# Substitutions in a nanobody against a DUF4258 domain-containing protein

The target was a DUF4258 domain-containing protein from Candidatus Bathyarchaeota archaeon.

Target sequence: MKERGIGIEDLRRVFENPIFRFYDVSSRAEVTIGESILYDLKIFLVVIFRRKDDCLHIITIYPIRNVREEVERKVKSGRWIQI

Starting nanobody, numbered sequentially along the chain: QVQLQESGGGSVQAGGSLKLSCAASGRTFRIYFLGWFRQAPGQDREFVATIDWDRPADYADSVKGRFTISRDNAKNTGYLQMNSLKPEDTAVYYCAAEIKDDDNENDGSVYWGQGTQVTVSS

Predicted starting complex, target first:
Amino acid sequence: MKERGIGIEDLRRVFENPIFRFYDVSSRAEVTIGESILYDLKIFLVVIFRRKDDCLHIITIYPIRNVREEVERKVKSGRWIQI
Amino acid sequence: QVQLQESGGGSVQAGGSLKLSCAASGRTFRIYFLGWFRQAPGQDREFVATIDWDRPADYADSVKGRFTISRDNAKNTGYLQMNSLKPEDTAVYYCAAEIKDDDNENDGSVYWGQGTQVTVSS
């Protein structure tokens, strides 16, 4: 069965084992990047979220394959500040 | 090139106040973002407060109502007024600034200060 997308365990794994953490100046949100497996493929998930009342409010989740390229572009543009 | 220097840290009793400063030095530049972050021992650096050119200040939920960020553009200095301090506010506080040249609004650099220790005892 493969109709399911990103699940709660993928999110838990990303937050427990982040590769990068940033603050996004534009959206005033935190960014966490971690490894995940989607349909038996190793990918990286970018999770953009805010913290409120002891909860995480997910704004956007998207997969990427080339974490170096994505990070370089976002940091060079001054949008992501690594924390 | 650009240097950020925090000051104003120290030790206070719970309930006390401190005012942190973040002075930017260097030749002509434009600061588009100024933020305060903090890091307690053994923890990740976390967001505290931010102020930018054209939006109201924003704060982490844990400090709202107690902390106030401000800036003095003529002095290239940012401030963090910290009131009603709690032991859990104990951390090294860092300022960060995004500085962009006038020719390309999307090609800026982020600079960090060295940090200033804030210790709040009960």

All structures and changes in binding described here were predicted by computation, not measured.

## Trial 1: Phe33→Leu, Arg55→Phe, Pro56→Glu

As a result of Phe33→Leu, Arg55→Phe and Pro56→Glu, much predicted affinity was lost relative to the starting nanobody, our first parent. In that parent, Phe33 of CDR1 rested against the target's Tyr23, Val25 and Ile81. In CDR2, Arg55 hydrogen-bonded to the backbone of target Val25 and Ser26, and Pro56's backbone bonded to target Arg28. The variant could not be placed reliably, so blame could not be divided.

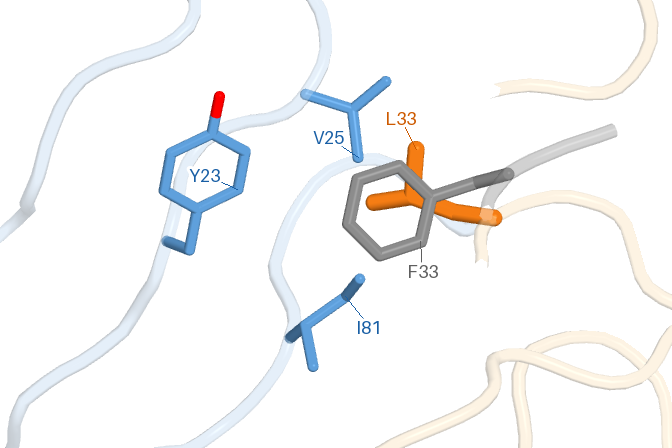
Phe33→Leu beside target Tyr23, Val25 and Ile81, with the old side chain gray, the new one orange and target residues blue. Dashes in these pictures mark polar contacts in a single prediction; some don't hold up in repeat predictions, and the text doesn't count them.

## Trial 2: Pro56→Asp, Asp103→Tyr

Basically, Pro56→Asp with Asp103→Tyr pushed predicted binding far downward. An aspartate near target Arg28 might sound attractive, but replacing proline also frees the backbone, which may have unsettled CDR2. Asp103, in CDR3, had no lasting contact to lose, and no dependable pose emerged.

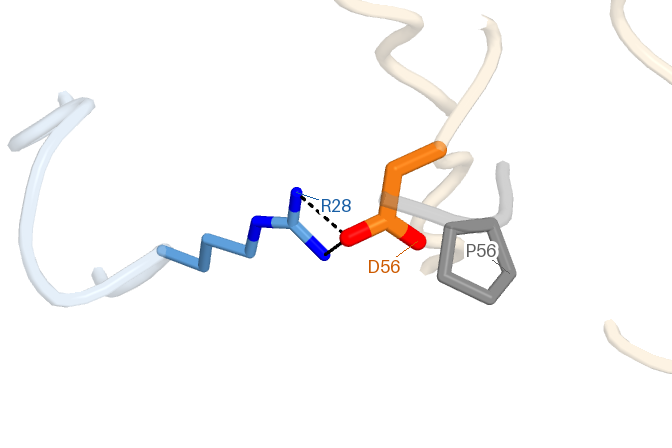
Pro56→Asp with target Arg28.

## Trial 3: Arg55→Gly, Pro56→Asp

Next came Arg55→Gly with Pro56→Asp, and the result was a looser predicted binder than the parent. Asp56 kept the backbone bond to target Arg28. Gly55 removed a positive charge beside that arginine, but also gave up the bonds to target Val25 and Ser26. Meanwhile, the binder's Thr50 shifted from target Arg28 to Tyr23. Two flexibility-raising substitutions side by side may have left the loop too mobile.

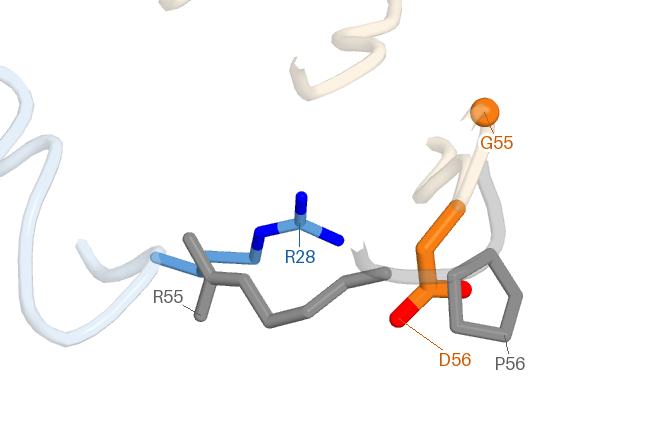
Arg55→Gly and Pro56→Asp near target Arg28, with the old binder overlaid on the new pose.

## Trial 4: Thr50→Gln, Gly108→Glu

In the Thr50→Gln, Gly108→Glu variant, the modelled interaction was weakened. The longer Gln50 kept its contact with target Arg28 and hydrogen-bonded to target Tyr23. In CDR3, Glu108 only grazed target Lys76, while Glu98 gained a salt bridge to target Arg79. However, the binder's Phe33 lost target Tyr23. The contacts did not clearly explain the decline.

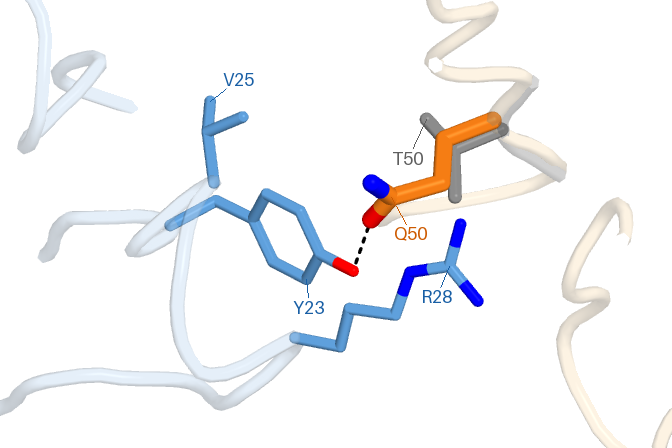
Thr50→Gln with target Tyr23, Val25 and Arg28.

## Trial 5: Phe33→Pro, Asp58→Glu, Glu98→Asp

With Phe33→Pro, Asp58→Glu and Glu98→Asp, predicted affinity fell steeply. Binder Asp58 had lain against target Arg28, and Glu98 against target Gly78. Both swaps kept the charge but changed its reach, while proline removed the broad aromatic face at position 33. Any of these could have mattered, and the complex could not be modelled with confidence.

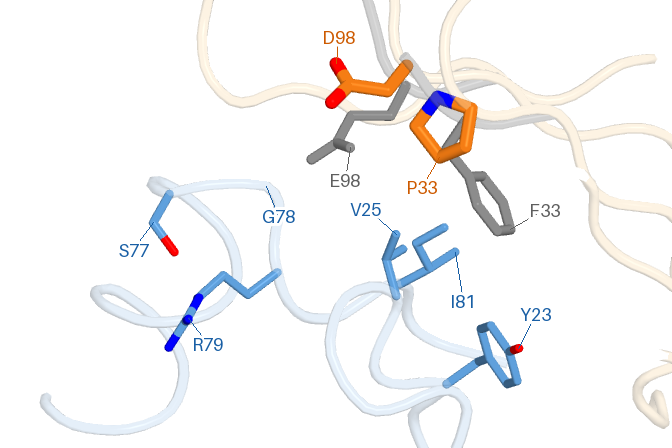
Phe33→Pro and Glu98→Asp with target Tyr23, Val25, Gly78 and Ile81.

## Trial 6: Phe33→Val, Thr50→Ala, Arg55→Pro

Together, Phe33→Val, Thr50→Ala and Arg55→Pro drove computed binding sharply down. All three shortened side chains that had touched the target: Phe33 at the hydrophobic patch, Thr50 and Arg55 at target Arg28. Too little surface may have remained, though the pose was too uncertain to tell.

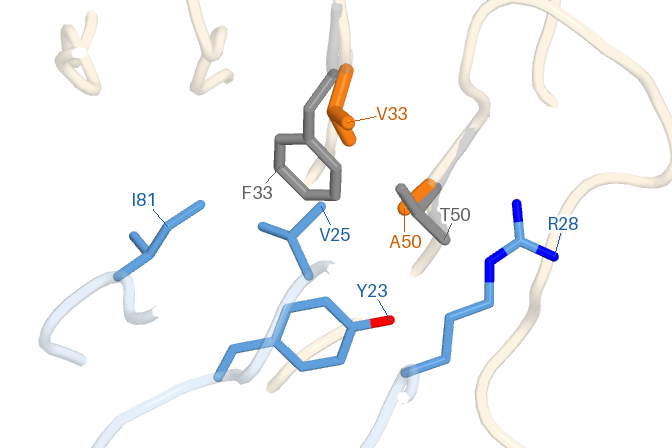
Phe33→Val and Thr50→Ala with target Tyr23, Val25, Arg28 and Ile81.

## Trial 7: Arg55→His, Asp58→Ser

The pair under evaluation was Arg55→His and Asp58→Ser, and it gave a far looser predicted binder. Histidine lacks the reach with which Arg55 had bonded to the target's backbone, and serine removed a negative charge next to target Arg28. Either loss was a plausible cause, with no reliable pose to decide between them.

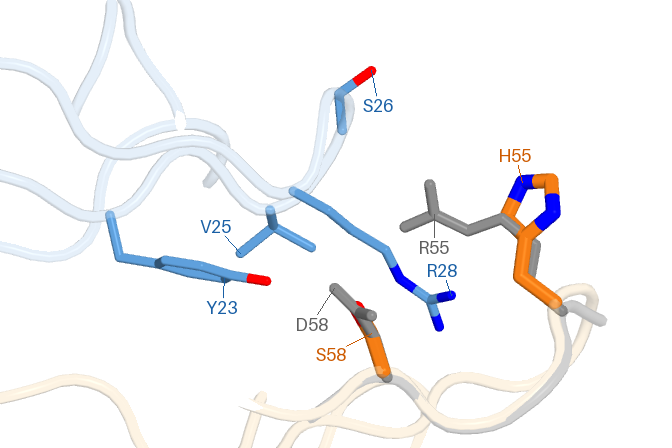
Arg55→His and Asp58→Ser with target Tyr23, Val25, Ser26 and Arg28.

## Trial 8: Phe33→Leu, Asp52→Ile, Pro56→Leu

In the Phe33→Leu, Asp52→Ile, Pro56→Leu variant, the predicted interaction was greatly weakened. The parent's Asp52, in CDR2, had formed a salt bridge with target Arg28, which isoleucine cannot do. Aliphatic side chains were probably a poor match for this charged region, although the variant's placement remained unresolved.

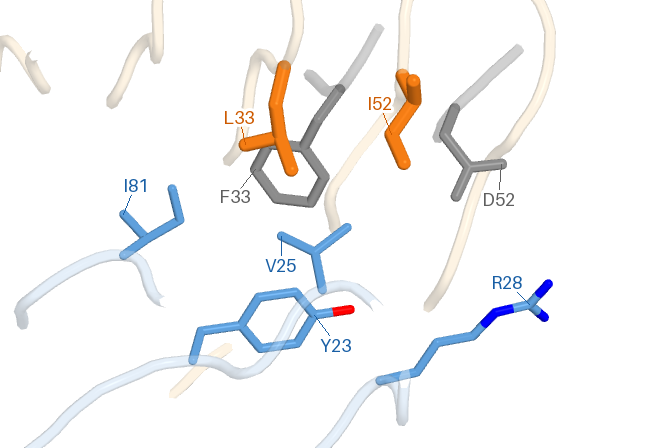
Phe33→Leu and Asp52→Ile with target Tyr23, Val25, Arg28 and Ile81.

## Trial 9: Phe33→Val, Asp52→Leu

As a result of Phe33→Val and Asp52→Leu, expected affinity dropped heavily. Here Pro56 stayed, and still no trustworthy pose appeared. Giving up both the ring over target Val25 and Ile81 and the charge facing target Arg28 seemed damaging enough.

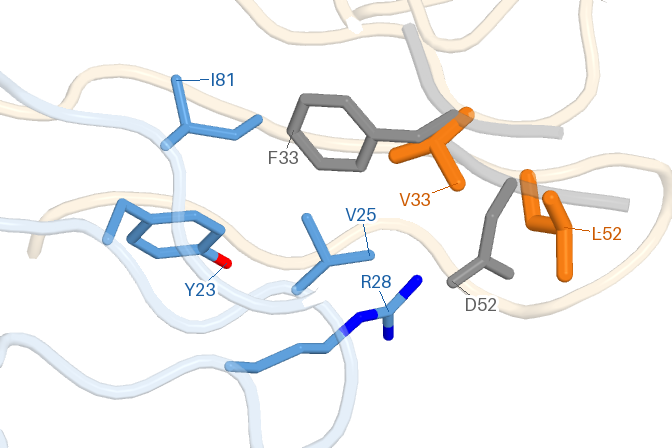
Phe33→Val and Asp52→Leu with target Tyr23, Val25, Arg28 and Ile81.

## Trial 10: Pro56→Asp, Asn106→Gly, Asp107→Thr

Taken together, Pro56→Asp, Asn106→Gly and Asp107→Thr sent predicted binding far lower, with no settled pose. Of the three original residues, only Pro56 had steadily touched the target, at Arg28. Trial 3 had shown that Asp56 could keep that bond, so altered loop shapes, in CDR2 or CDR3, were a possible explanation.

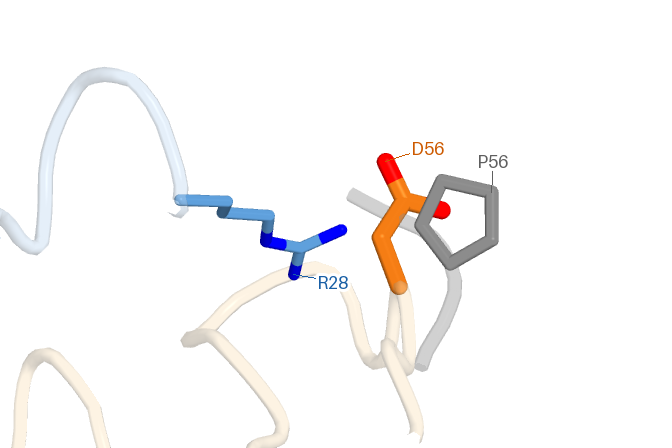
Pro56→Asp beside target Arg28.

## Trial 11: Pro56→Leu, Asn106→Ile

We then had Pro56→Leu with Asn106→Ile, predicted to bind more loosely than the parent. Asn106 had made no persistent contact, and the new pose was uncertain. Leucine, like aspartate, lacks proline's backbone constraint, which again suggested a structural role for the residue facing target Arg28.

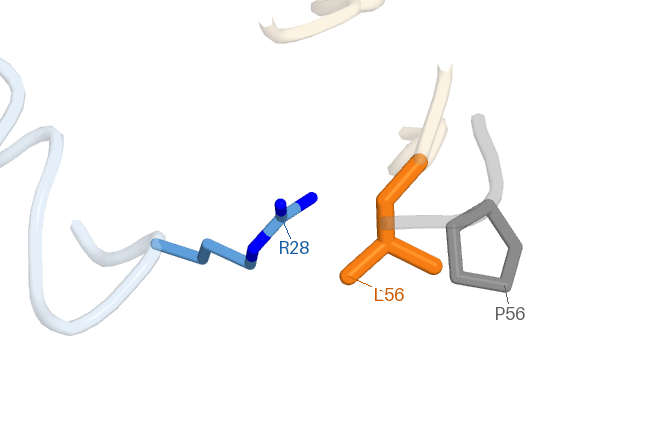
Pro56→Leu with target Arg28.

## Trial 12: Asp52→Gly, Asp58→Gln, Lys100→Arg

In the Asp52→Gly, Asp58→Gln, Lys100→Arg variant, the computed interaction was severely weakened. Lys100, in CDR3, had no steady partner, but both aspartates had touched target Arg28. Removing two negative charges from beside an arginine was the likelier cause, though no credible pose confirmed it.

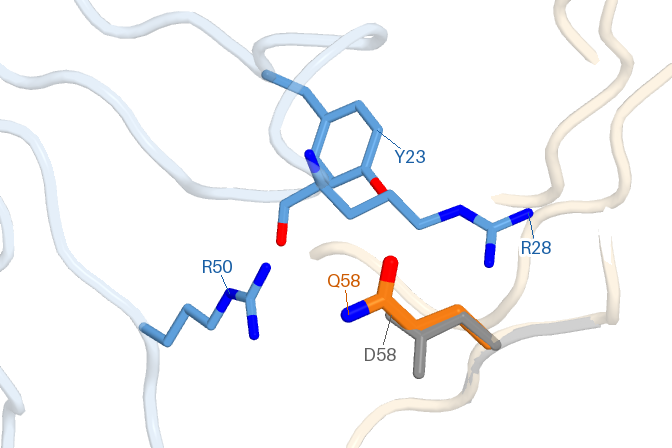
Asp58→Gln with target Tyr23, Arg28 and Arg50.

## Trial 13: Arg55→Gln, Ala57→Thr, Val110→Met

As a result of Arg55→Gln, Ala57→Thr and Val110→Met, predicted affinity was gained, and this variant became the parent. Gln55 made no lasting contact, but it removed the positive charge near target Arg28, and unlike glycine it added little backbone freedom. Thr57 only brushed that arginine, as alanine had. In CDR3, Met110 kept valine's contact with target Ile81 using a longer, more adaptable hydrophobic side chain.

The surroundings rearranged too. The binder's framework residues Phe37 and Phe47 picked up target Ile81 and Glu30, respectively, and Thr50 hydrogen-bonded to target Tyr23. Binder Thr50, Asp52 and Pro56 lost their interactions with target Arg28, and Asp52 now paired with target Arg79, as did Glu98. The gain may have come from this reseating, and no single substitution could claim it.

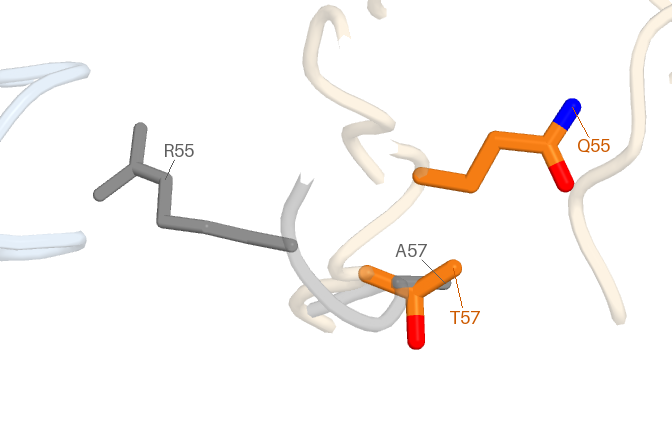
Arg55→Gln and Ala57→Thr, with the old binder overlaid on the new pose and no target residue near enough to draw.

## Trial 14: Asp52→Gln, Pro56→Trp

Basically, Asp52→Gln with Pro56→Trp pushed predicted binding far below the new parent's. Neutral glutamine could not maintain the salt bridge to target Arg79, and tryptophan put a bulky ring where proline had only skimmed target Arg28. Lost charge and disturbed loop shape were both plausible, but the pose was indeterminate.

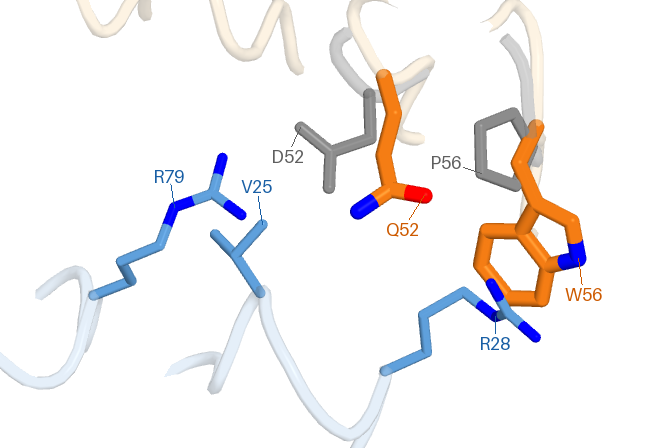
Asp52→Gln and Pro56→Trp with target Val25, Arg28 and Arg79.

## Trial 15: Pro56→Asp, Glu98→Leu, Gly108→Ala

The set being evaluated was Pro56→Asp, Glu98→Leu and Gly108→Ala, and it yielded a much looser predicted binder that could not be positioned reliably. Leu98 removed the other acidic partner of target Arg79, while CDR2 again lost its proline. Gly108 had no regular contact, so suspicion fell mainly on the other two.

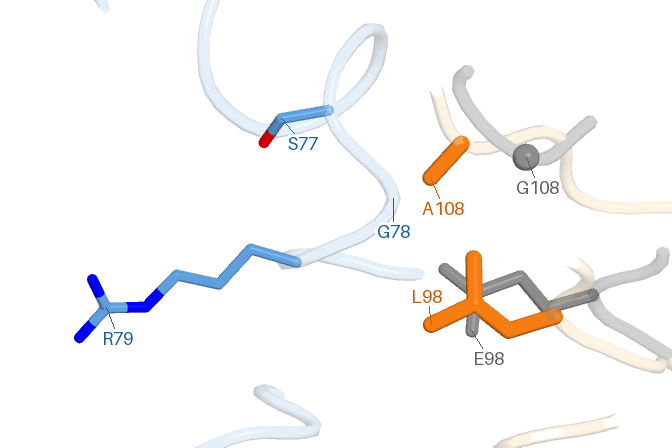
Glu98→Leu and Gly108→Ala with target Ser77, Gly78 and Arg79.

## Trial 16: Phe33→Leu, Ile99→Val, Asp107→Thr

In the Phe33→Leu, Ile99→Val, Asp107→Thr variant, the modelled interaction was much weakened, and no clear pose remained. In CDR3, Ile99 had lacked a steady contact and Asp107 had only grazed target Lys76. That pointed, tentatively, to leucine being unable to cover target Tyr23, Val25 and Ile81 as the flat ring had.

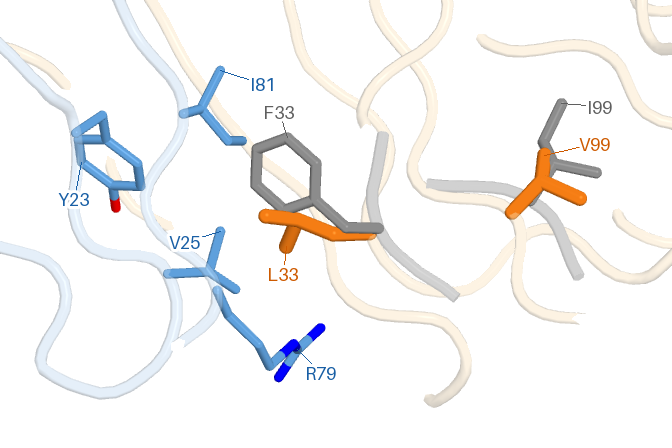
Phe33→Leu and Ile99→Val with target Tyr23, Val25, Arg79 and Ile81.

## Trial 17: Tyr32→Glu, Phe33→Tyr, Glu98→Arg

With Tyr32→Glu, Phe33→Tyr and Glu98→Arg, a great deal of predicted affinity was lost, along with any dependable pose. Binder Tyr32 had no stable contact, and Tyr33 kept the ring while adding a hydroxyl. Arg98, however, replaced attraction to target Arg79 with likely repulsion, so this trial said little about tyrosine itself.

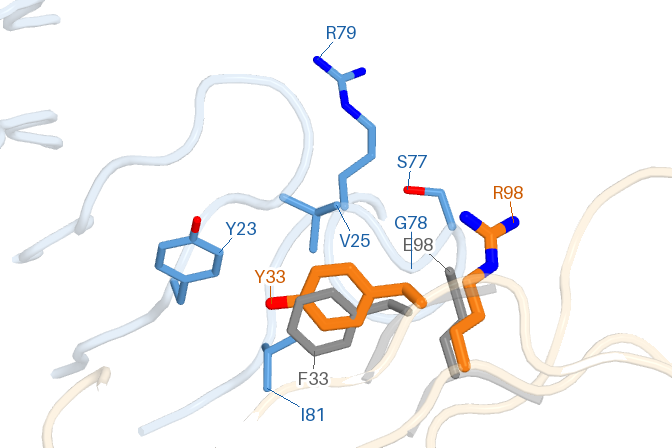
Phe33→Tyr and Glu98→Arg with target Tyr23, Val25, Arg79 and Ile81.

## Trial 18: Phe33→Met, Asp107→Trp

Together, Phe33→Met and Asp107→Trp moved computed binding far downward. Methionine is hydrophobic but offers no rigid face for target Tyr23, Val25 and Ile81, and tryptophan replaced a charge near target Lys76 with bulk. The variant's placement was too doubtful to separate these effects.

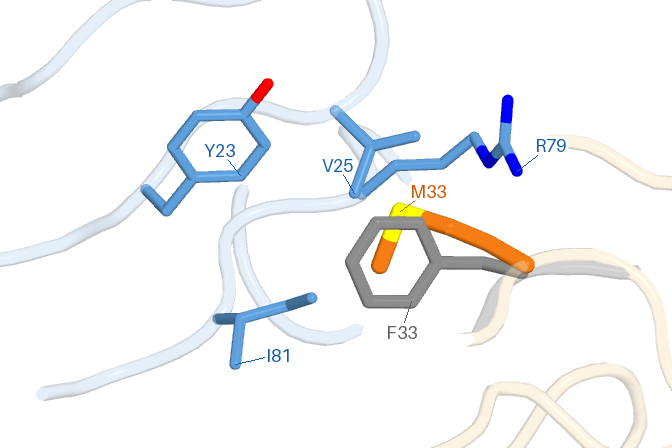
Phe33→Met with target Tyr23, Val25, Arg79 and Ile81.

## Trial 19: Trp53→Lys, Gly108→Ala

Under evaluation here were Trp53→Lys and Gly108→Ala, which gave a tighter predicted binder than the parent and were carried forward. Neither binder position touched the target steadily, before or after. Yet binder Asp52 and Gln55 now lay against target Val25, and Gln55 also met target Ser26. Binder Phe33 let go of target Tyr23, and Phe37 of target Ile81. Removing the bulky tryptophan may have let CDR2 settle, or alanine may have stiffened CDR3, but the contacts did not establish either.

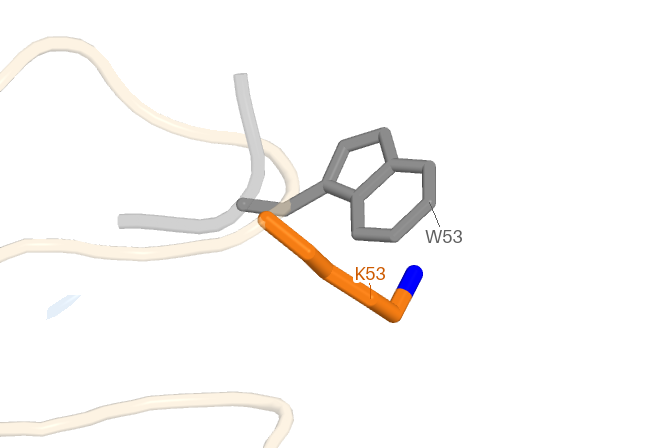
Trp53→Lys, with no target residue near enough to draw.

## The final design

The best design overall carried Trp53→Lys, Arg55→Gln, Ala57→Thr, Gly108→Ala and Val110→Met. It was predicted to bind far better than the starting nanobody, with moderate confidence in the modelled interface.

Final sequence: QVQLQESGGGSVQAGGSLKLSCAASGRTFRIYFLGWFRQAPGQDREFVATIDKDQPTDYADSVKGRFTISRDNAKNTGYLQMNSLKPEDTAVYYCAAEIKDDDNENDASMYWGQGTQVTVSS

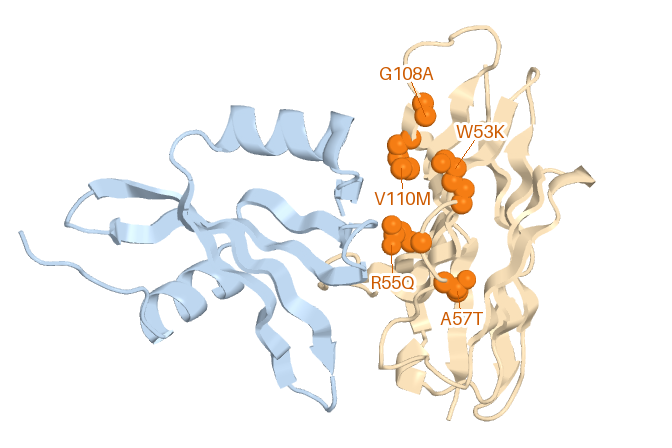
The whole final complex, with the target pale blue, the binder pale orange and side chains that differ from the start as orange spheres.

## What this target wants from a binder

The predictions favored hydrophobic cover for the target's Tyr23, Val25, Ile81 and Ile83, supplied by the binder's Phe33, Phe37, Phe47 and Met110. They also favored acidic partners for the target's arginines: binder Asp52 and Glu98 for Arg79, Asp58 for Arg50, and framework Asp44, never varied, for Arg21.

In CDR2, the favored arrangement had Thr50 and Asp58 hydrogen-bonding to target Tyr23, neutral Gln55 against target Val25 and Ser26, and Pro56 beside target Arg28. The backbones of binder Thr57 and Tyr59 bonded to target Arg28 and Arg50, respectively.

The predictions argued against replacing the binder's Phe33, Pro56, Asp52, Asp58 or Glu98, since every variant that did so fared worse, although none changed one of them alone. They favored keeping that ring, that proline and those charges, and adjusting the residues around them.